Engineer: The target is an ArsR family transcriptional regulator from Microbacterium, and its site sets a mixed problem. Most of it is a greasy helical surface of leucines, alanines and aromatic rings, which rewards close packing, but charged groups sit at one edge and need suitable partners. The binder is a 76-residue minibinder, and the starting design is the first reference.
Target sequence: MSAHEDKDESDDLVFKALASATRRRILDILKAESCSTGRLCEQFPDLDRTTVLQHLRVLERAELVTGRRVGRERRLALAPLPIKRIHDRWIGEYARAAVELLDSL
Starting binder sequence: SMLVARIQAMMDDLLARLREGVREGRLAQVVEELRPDYDYLARVAKANPDDARVQLLVSAYLSIHDAFKDRVERHQ

The predicted pose of the binder on its target:
Amino acid sequence: MSAHEDKDESDDLVFKALASATRRRILDILKAESCSTGRLCEQFPDLDRTTVLQHLRVLERAELVTGRRVGRERRLALAPLPIKRIHDRWIGEYARAAVELLDSL
Amino acid sequence: SMLVARIQAMMDDLLARLREGVREGRLAQVVEELRPDYDYLARVAKANPDDARVQLLVSAYLSIHDAFKDRVERHQ
Repeated sequence: MSAHEDKDESDDLVFKALASATRRRILDILKAESCSTGRLCEQFPDLDRTTVLQHLRVLERAELVTGRRVGRERRLALAPLPIKRIHDRWIGEYARAAVELLDSL
Repeated sequence: SMLVARIQAMMDDLLARLREGVREGRLAQVVEELRPDYDYLARVAKANPDDARVQLLVSAYLSIHDAFKDRVERHQ
């Protein structure tokens, strides 16, 4: 059993979630302001509600979006930690090496 | 994927060649020799707008190369 395979599966969910222009647009909206599911659907007048909800399910499975019940509404918020973990895993070593080399000049 | 693996190998090569250029006093030459790879990866990023792994790796490559190019230009 491999810890690397568990990380790969988690990363795959995030990369899958980011592979849609619609889902990236949803994340941009929530980055600016949390909002209700209803208000989010209004931002996509060319998509029916079921389609928007399917996108949200993908984002929530990747842990990029969280939802909480507030009164009668479900409020959605961006959860950016999975993106930071991918950056640190995929880029962090290269960035550190480059900075160290630049500092040596 | 094969594309991602290729970009990762190019990242390793970038750092290795930059280190060699620093060690041998040839950094400006190395930066110029890397331009074809830089241009190729810029095109790869444009061709793969929905692939976040490609975007992440190419962005890092271009940024590192740009940082060394800027350093070379300031010290010449």

Analyst: Everything I can say about these mutants comes from computed models and predictions; no experiment has checked any of it.

Engineer: Take M11F, L15P and L18F on helix 1 together with R53L on helix 3. How does that mutant fare?

Analyst: It is predicted to bind far worse, so the reference stands. Before the change, Met11 and Leu15 pack on the target's Tyr94, Leu15 also reaches Ala97 and Ala98, and Arg53 covers Phe15 and Trp90. The mutant has no reliable modelled pose, so its contacts can't be read. Proline tends to disrupt helices, which may contribute, but the four substitutions can't be separated.

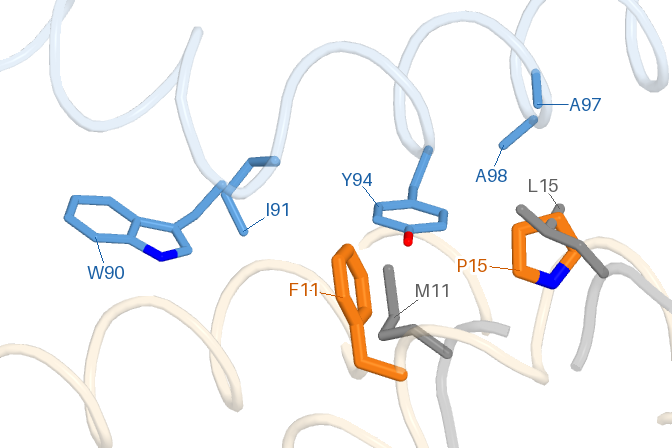
Close-up of L15P and M11F near the target's Trp90, Tyr94 and Ala98, with old side chains gray, new ones orange and target residues blue. Here and below, any dashes link polar atoms that lie close in one sampled model; the discussion ignores those that don't recur across predictions.

Engineer: Now a single substitution on helix 3: L57W.

Analyst: This one is predicted to strengthen binding, and it becomes the reference. Leu57 only grazes the target's Trp90 and Ile91, whereas Trp57 packs firmly on both and on Tyr94. The likely reason is size: a large aromatic side chain covers more of this greasy patch.

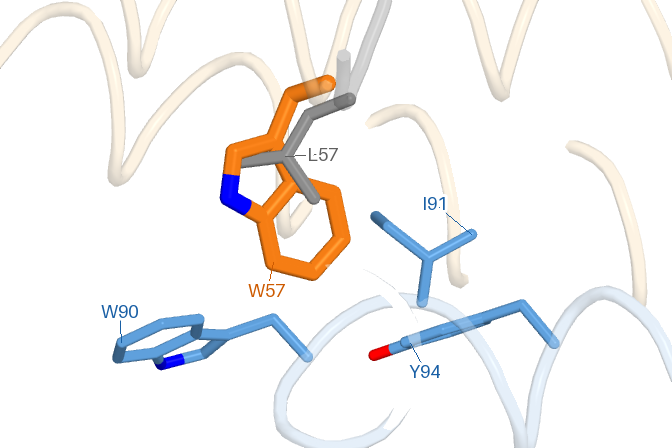
Close-up of L57W beside the target's Trp90, Ile91 and Tyr94.

Engineer: Further along helix 3, what does F68Y do?

Analyst: Predicted affinity hardly moves, and the reference is kept. Tyr68 still packs on the target's Ala98, Leu101 and Leu102, as Phe68 does, and its side chain adds hydrogen bonds to the backbone of Ala98 and Leu102. Meanwhile, the binder's Asp50 loses its salt bridge with the target's Arg24. Those changes may offset each other.

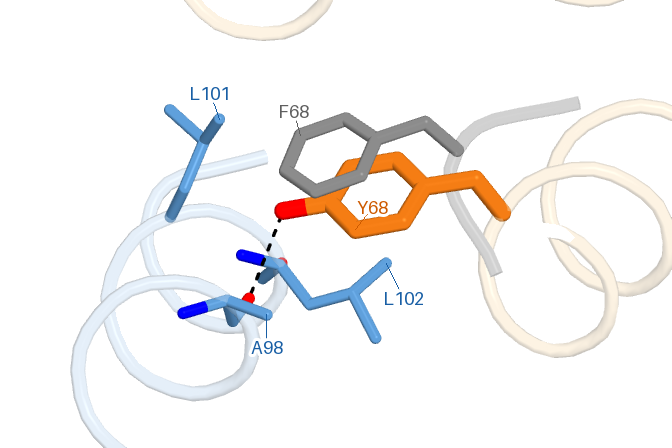
Close-up of F68Y against the target's Ala98, Leu101 and Leu102.

Engineer: Next, D50Y in the loop before helix 3, with R53Y, W57Q and F68V on the helix.

Analyst: Binding is predicted to weaken drastically, so nothing carries forward. In the reference, Asp50 pairs with the target's Arg24, Arg53 pairs with the target's Asp12, and Trp57 and Phe68 pack on greasy residues. The mutant gives no trustworthy pose. Swapping two large aromatics for smaller side chains plausibly costs packing, though the bundle hides each share.

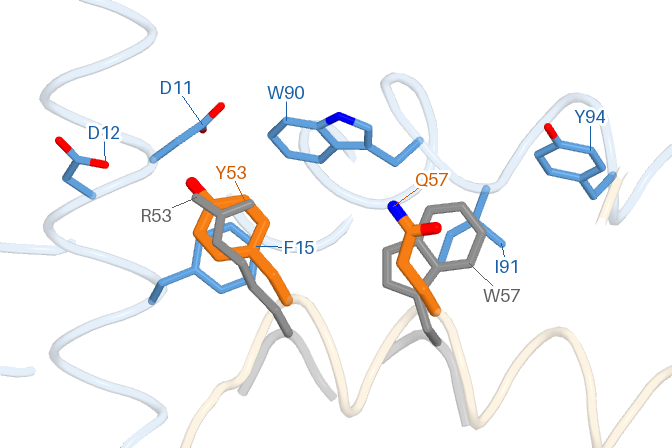
Close-up of R53Y and W57Q near the target's Asp12, Phe15, Trp90 and Tyr94.

Engineer: What about L15A on helix 1 with A52G and R53I on helix 3?

Analyst: That combination is predicted to impair binding, and the reference remains. Ala15 loses the contacts Leu15 makes with the target's Tyr94 and Ala98. Gly52 only brushes Phe15 and Ala19, where Ala52 packs on Phe15 and Leu18. Ile53 stays on Phe15 but gives up the salt bridge with the target's Asp12. Lost side-chain bulk at 15 and 52 may explain part of this.

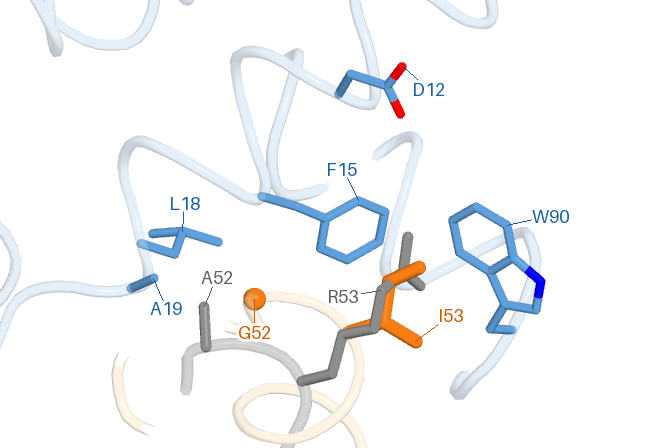
Close-up of R53I and A52G near the target's Asp12, Phe15, Leu18 and Ala19.

Engineer: Then test position 53 alone, with R53Y.

Analyst: It is predicted to bind about as well as the reference, which stays in place. Tyr53 keeps its packing on the target's Phe15 but can't form the salt bridge with Asp12. Nearby, Asp50 loses its contacts with Ala19 and Arg24, while Ala52 gains Ala19 and Gln55 gains Arg24. My inference is that an aromatic ring on Phe15 can make up for the missing charge.

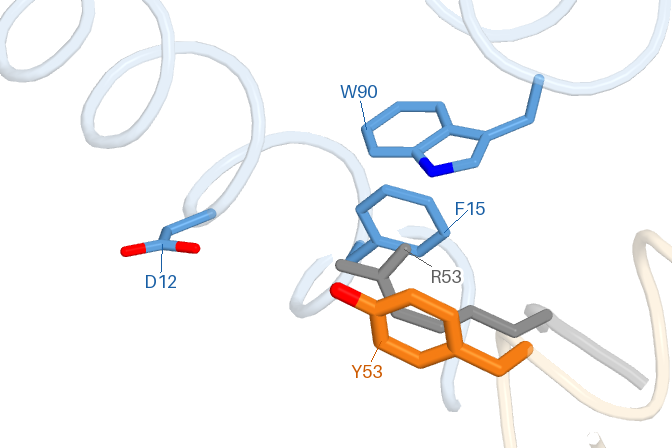
Close-up of R53Y near the target's Asp12, Phe15 and Trp90.

Engineer: Consider M11P on helix 1, Q29E on helix 2, and W57Y and R71Y on helix 3.

Analyst: Predicted affinity falls steeply, leaving the reference unchanged. Pro11 still packs on the target's Tyr94, and residue 29 has no steady contact either way. Tyr57 keeps Ile91 but loses Trp90 and Tyr94. Tyr71 gives up the side-chain hydrogen bond to Leu102's backbone, yet packs on Leu102 and Leu105. The smaller ring at 57 may matter, but this group doesn't isolate it.

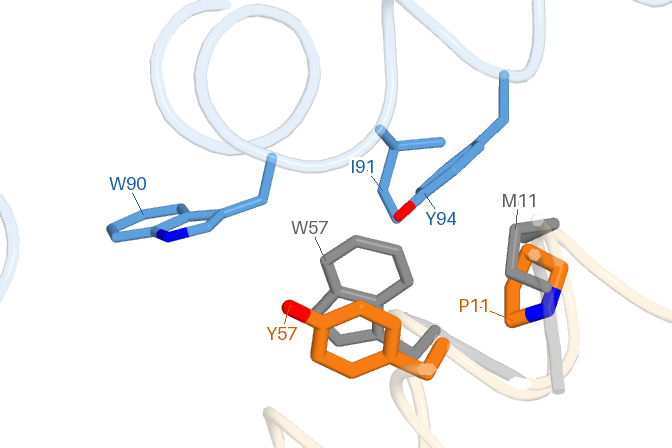
Close-up of W57Y and M11P near the target's Trp90, Ile91 and Tyr94.

Engineer: And I64N, alone, in the middle of helix 3?

Analyst: No real change is predicted, and the substitution isn't adopted. Ile64 packs on the target's Tyr94 and Ala98. Asn64 keeps Ala98, and its side chain hydrogen-bonds to the backbone of Tyr94. That polar contact perhaps compensates for the lost greasy packing.

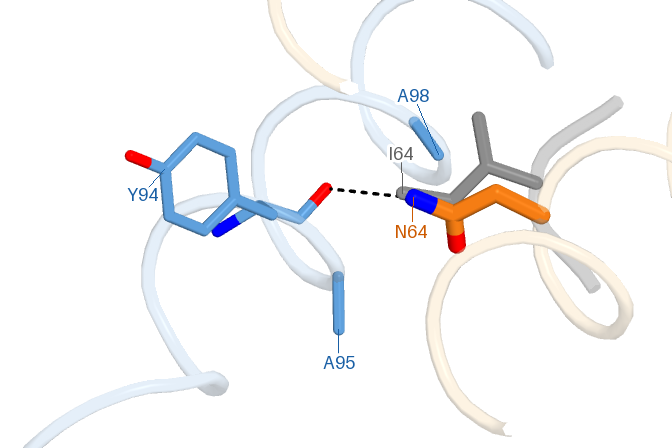
Close-up of I64N near the target's Tyr94, Ala95 and Ala98.

Engineer: Suppose R19V on helix 1 is combined with A52M, I64V and R71V on helix 3.

Analyst: The mutant is predicted to bind worse, and the reference holds. Val19 still packs on the target's Leu101, and Met52 adds Arg24 to its contacts with Phe15 and Leu18. Val64 loses Tyr94, though, and Val71 loses both its packing on Leu102 and the hydrogen bond to that residue's backbone. Shorter side chains at 64 and 71 are a possible cause, not an isolated one.

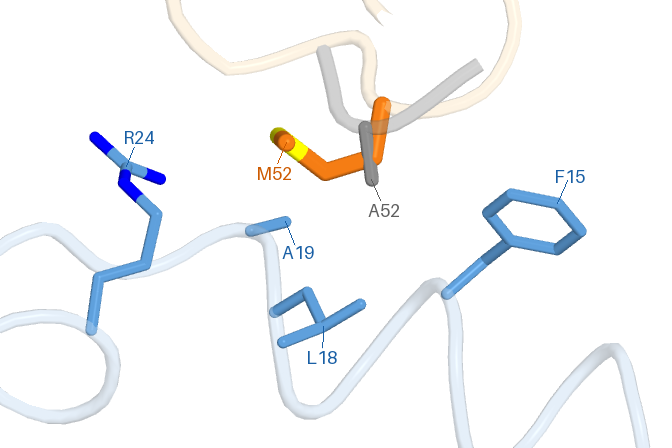
Close-up of A52M near the target's Phe15, Leu18, Ala19 and Arg24.

Engineer: Move to the loop: P49E and D50N, plus R53K at the start of helix 3.

Analyst: Together they are predicted to improve binding, and all three carry forward into a new reference. Residue 49 keeps its own backbone hydrogen bond to the target's Arg24. Asn50 loses the salt bridge with Arg24, and Lys53 loses the one with Asp12 while staying on Phe15. Ala52 gains Ala19, and Gln55 gains Arg24. Glu49 may help by placing negative charge near Arg24, but the contacts don't settle it.

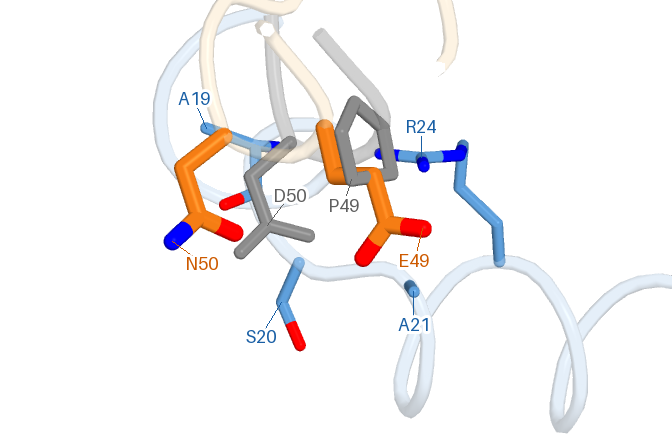
Close-up of D50N and P49E near the target's Ala19, Ser20, Ala21 and Arg24.

Engineer: On that background, try D12T on helix 1 with A52S, Q55L and R71Y on helix 3.

Analyst: Predicted affinity rises, so these four join the reference. Ser52 keeps Ala52's packing on the target's Phe15, Leu18 and Ala19, and its side chain adds a hydrogen bond to Phe15's backbone. Tyr71 drops a hydrogen bond to Leu102's backbone but still packs on Leu102 and Leu105. Thr12 and Leu55 touch the target less than Asp12 and Gln55 do. The new bond from Ser52 is a plausible gain, though no single substitution can claim the result.

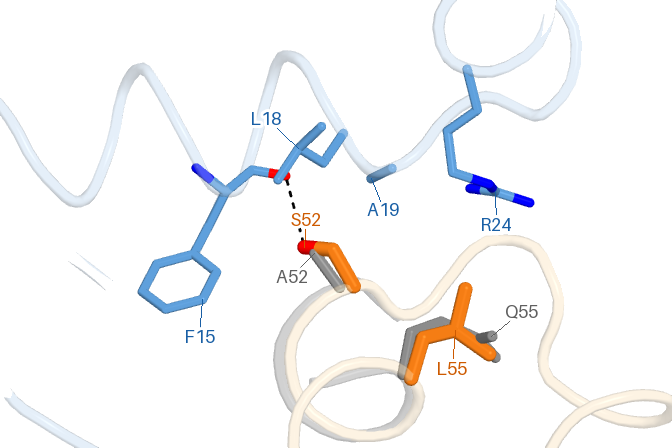
Close-up of A52S and Q55L near the target's Phe15, Leu18, Ala19 and Arg24.

Engineer: What follows from R19W on helix 1, L27E on helix 2, E49Y in the loop and I64S on helix 3?

Analyst: A severe loss of binding is predicted, and the reference stays put. Arg19 packs on the target's Leu101, Leu27 grazes Leu105, Glu49's backbone bonds to Arg24, and Ile64 packs on Tyr94 and Ala98. The mutant's pose is too uncertain to show what replaces them. Putting polar groups at 27 and 64, beside greasy residues, may be part of the problem.

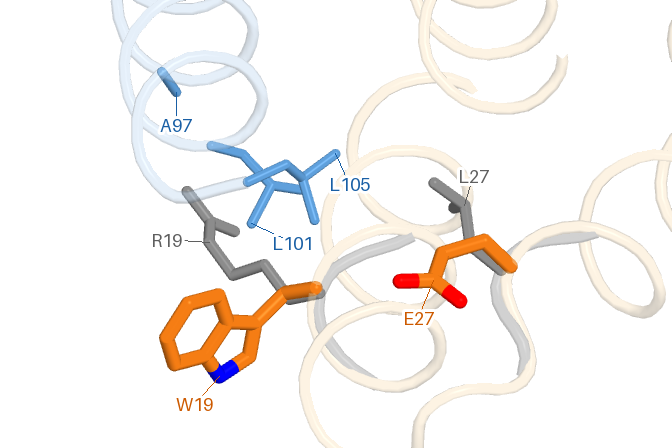
Close-up of R19W and L27E, laid onto the earlier design's pose, near the target's Ala97, Leu101 and Leu105.

Engineer: How about E49P in the loop with W57L and Y71H on helix 3?

Analyst: The prediction is weaker binding, with no change of reference. Pro49 loses the backbone hydrogen bond to the target's Arg24, Leu57 slips back to grazing Trp90 and Ile91, and His71 keeps Leu105 but not Leu102. New contacts from Leu15 to Ala97 and Lys53 to Trp90 don't appear to compensate. Less aromatic cover at 57 is a reasonable suspect.

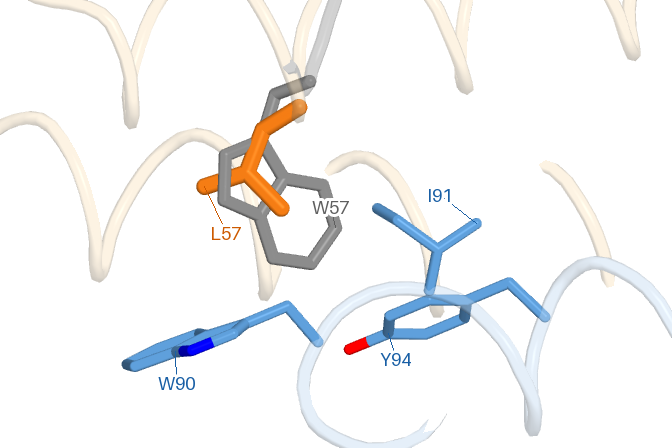
Close-up of W57L near the target's Trp90, Ile91 and Tyr94.

Engineer: Here is another with W57L, this time alongside M11L on helix 1 and F68Y and Y71W on helix 3.

Analyst: It too is predicted to bind worse than the reference, which is retained. Leu11 still packs on the target's Tyr94, Trp71 holds Leu102 and Leu105, and Tyr68 gains side-chain hydrogen bonds to the backbone of Ala98 and Leu102. The visible loss is again at 57, where leucine is too small to cover what tryptophan covers. That fits the result without proving the cause.

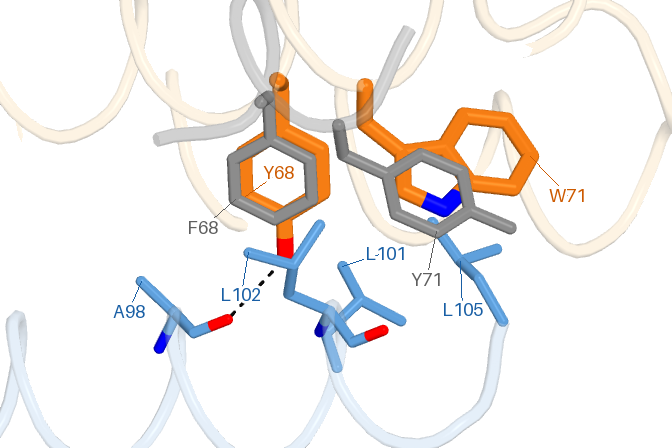
Close-up of F68Y and Y71W near the target's Ala98, Leu101, Leu102 and Leu105.

Engineer: Now L18F on helix 1, E49I in the loop and L55Y on helix 3.

Analyst: Binding is predicted to suffer, and none of the three is kept. Phe18 grazes the target's Leu101 just as Leu18 does. Ile49 retains the backbone hydrogen bond to Arg24 and adds packing on Ala21, while Tyr55 loses its light touch on Arg24. Removing Glu49's negative charge near Arg24 may hurt, but the contacts leave much unexplained.

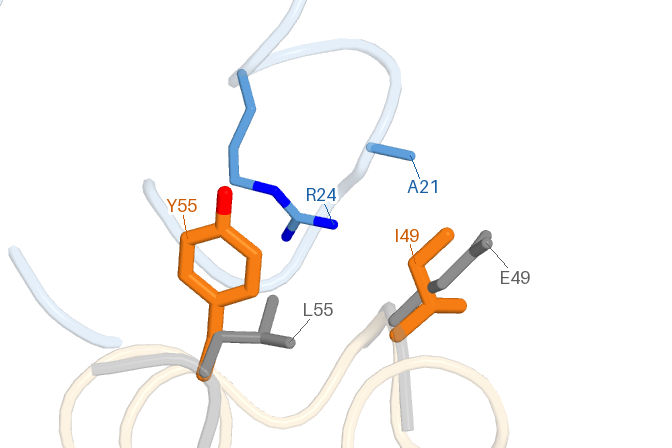
Close-up of E49I and L55Y near the target's Ala21 and Arg24.

Engineer: Next come R43E on helix 2, N50D in the loop, and S52A and K53E on helix 3.

Analyst: This mutant is predicted to bind much worse, so the reference is untouched. Residue 43 has no steady contact before or after, and Asp50 only grazes Ala19. Ala52 keeps its packing but loses the hydrogen bond to the backbone of the target's Phe15. Glu53 still sits on Phe15, but its negative charge may be unwelcome near the target's Asp12. The shares remain unresolved.

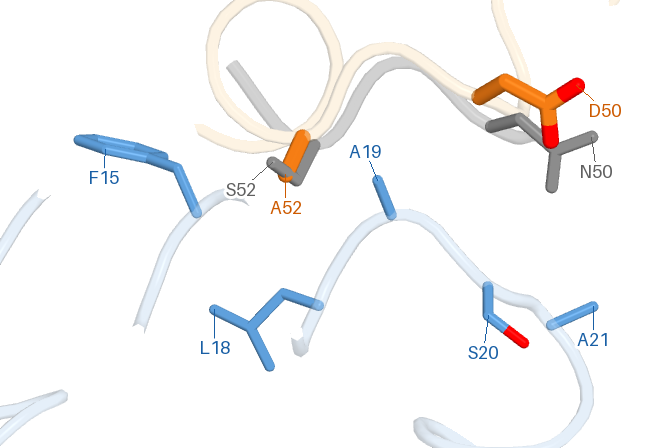
Close-up of S52A and N50D near the target's Phe15, Leu18, Ala19 and Ala21.

Engineer: And S63E by itself on helix 3?

Analyst: Predicted affinity is essentially unchanged, and the reference keeps Ser63. Neither serine nor glutamate has a steady contact with the target here, which is consistent with the flat result.

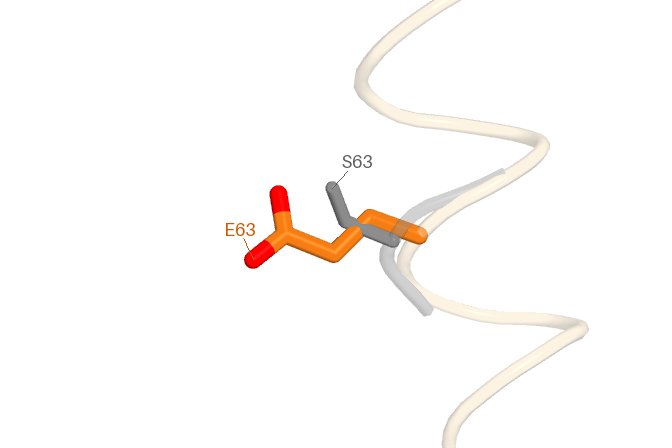
Close-up of S63E, with no target residue close enough to be drawn.

Engineer: What happens with R19F on helix 1 and L56I and A60M on helix 3?

Analyst: Binding is predicted to deteriorate badly, and the reference survives. Phe19 still packs on the target's Leu101. Ile56 loses Ile86 but keeps Phe15 and Ile91, and Met60 adds Ala95 to Ala60's contact with Ile91. So small a loss of contact doesn't account for so large a drop. Crowding from the bigger Met60 is one possibility.

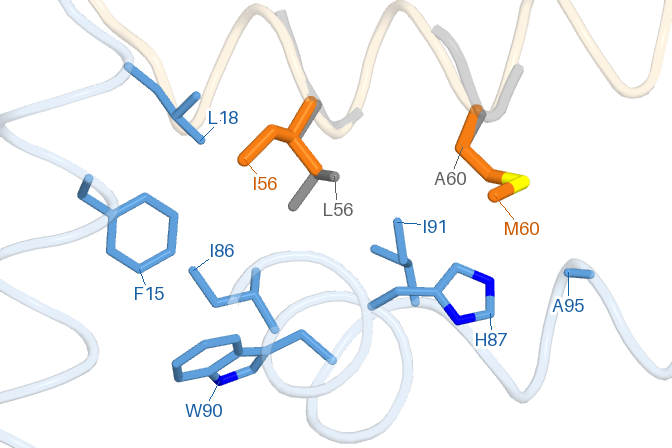
Close-up of L56I and A60M near the target's Phe15, Ile86, Ile91 and Ala95.

Engineer: Then isolate position 60 with A60W.

Analyst: Alone, it is predicted to weaken binding greatly, and Ala60 stays in the reference. Trp60 touches more of the target, packing on His87, Ile91 and Ala95. Yet Ser52 loses Ala19, and Tyr71 loses Leu102. The bulky ring probably doesn't fit without disturbing the packing around it.

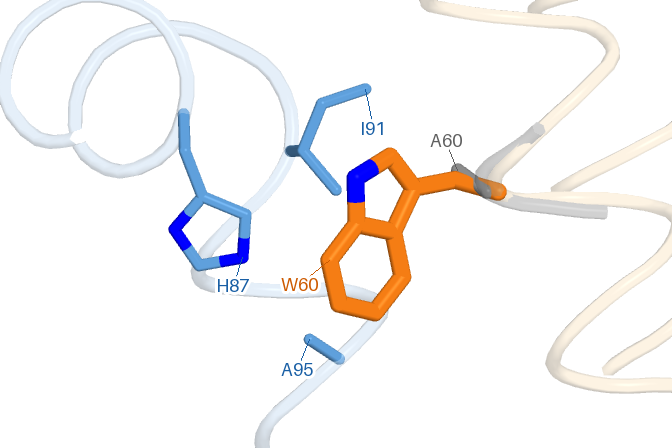
Close-up of A60W near the target's His87, Ile91 and Ala95.

Engineer: Which design is the overall best, then?

Analyst: It is the reference carrying D12T, P49E, D50N, A52S, R53K, Q55L, L57W and R71Y, and it is predicted to bind far better than the starting design.
Final binder sequence: SMLVARIQAMMTDLLARLREGVREGRLAQVVEELRPDYDYLARVAKANENDSKVLLWVSAYLSIHDAFKDYVERHQ

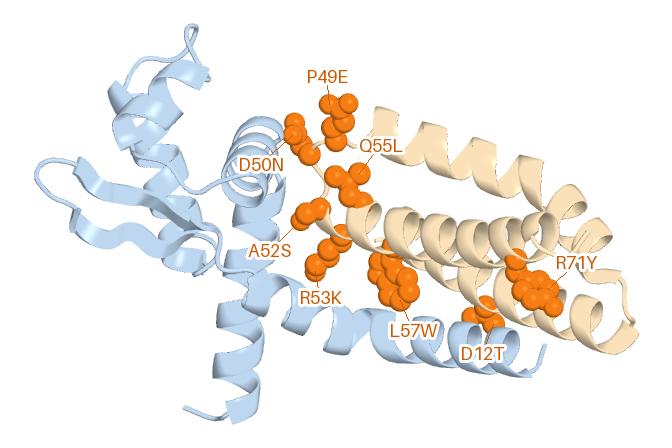
The whole final complex, target pale blue and binder pale orange, with the side chains that differ from the start as orange spheres.

Engineer: What does this target want from a binder?

Analyst: The predictions favor a broad greasy face on helix 3, supported by helix 1. The clearest lesson is at 57, where tryptophan helps on its own by covering the target's Trp90, Ile91 and Tyr94; glutamine, tyrosine and leucine there appear only in losing groups. Position 60 should stay small, since tryptophan alone is costly and methionine sits in a losing group.

Position 68 suits phenylalanine or tyrosine over Ala98, Leu101 and Leu102. At 64, isoleucine and asparagine score alike, while valine and serine appear only in losing mutants. At 71, tyrosine over Leu102 and Leu105 belongs to the best design, but it also occurs in a losing group, so its own value is unclear.

Near the charged edge, serine at 52 can pack and hydrogen-bond to Phe15's backbone. Position 53 accepts arginine, tyrosine or lysine over Phe15; glutamate, close to the target's Asp12, is a doubtful choice. Glutamate at 49 looks favorable near Arg24, though it has been tested only in company.

On helix 1, Met11, Leu15, Arg19 and Val22 hold Tyr94, Ala98, Leu101 and Leu105, and no replacement tried at the first three belongs to a winning mutant. The predictions advise against proline within that helix, lost bulk at 15 and 57, and added bulk at 60. Position 63, away from the target, is free to vary but offers little to gain.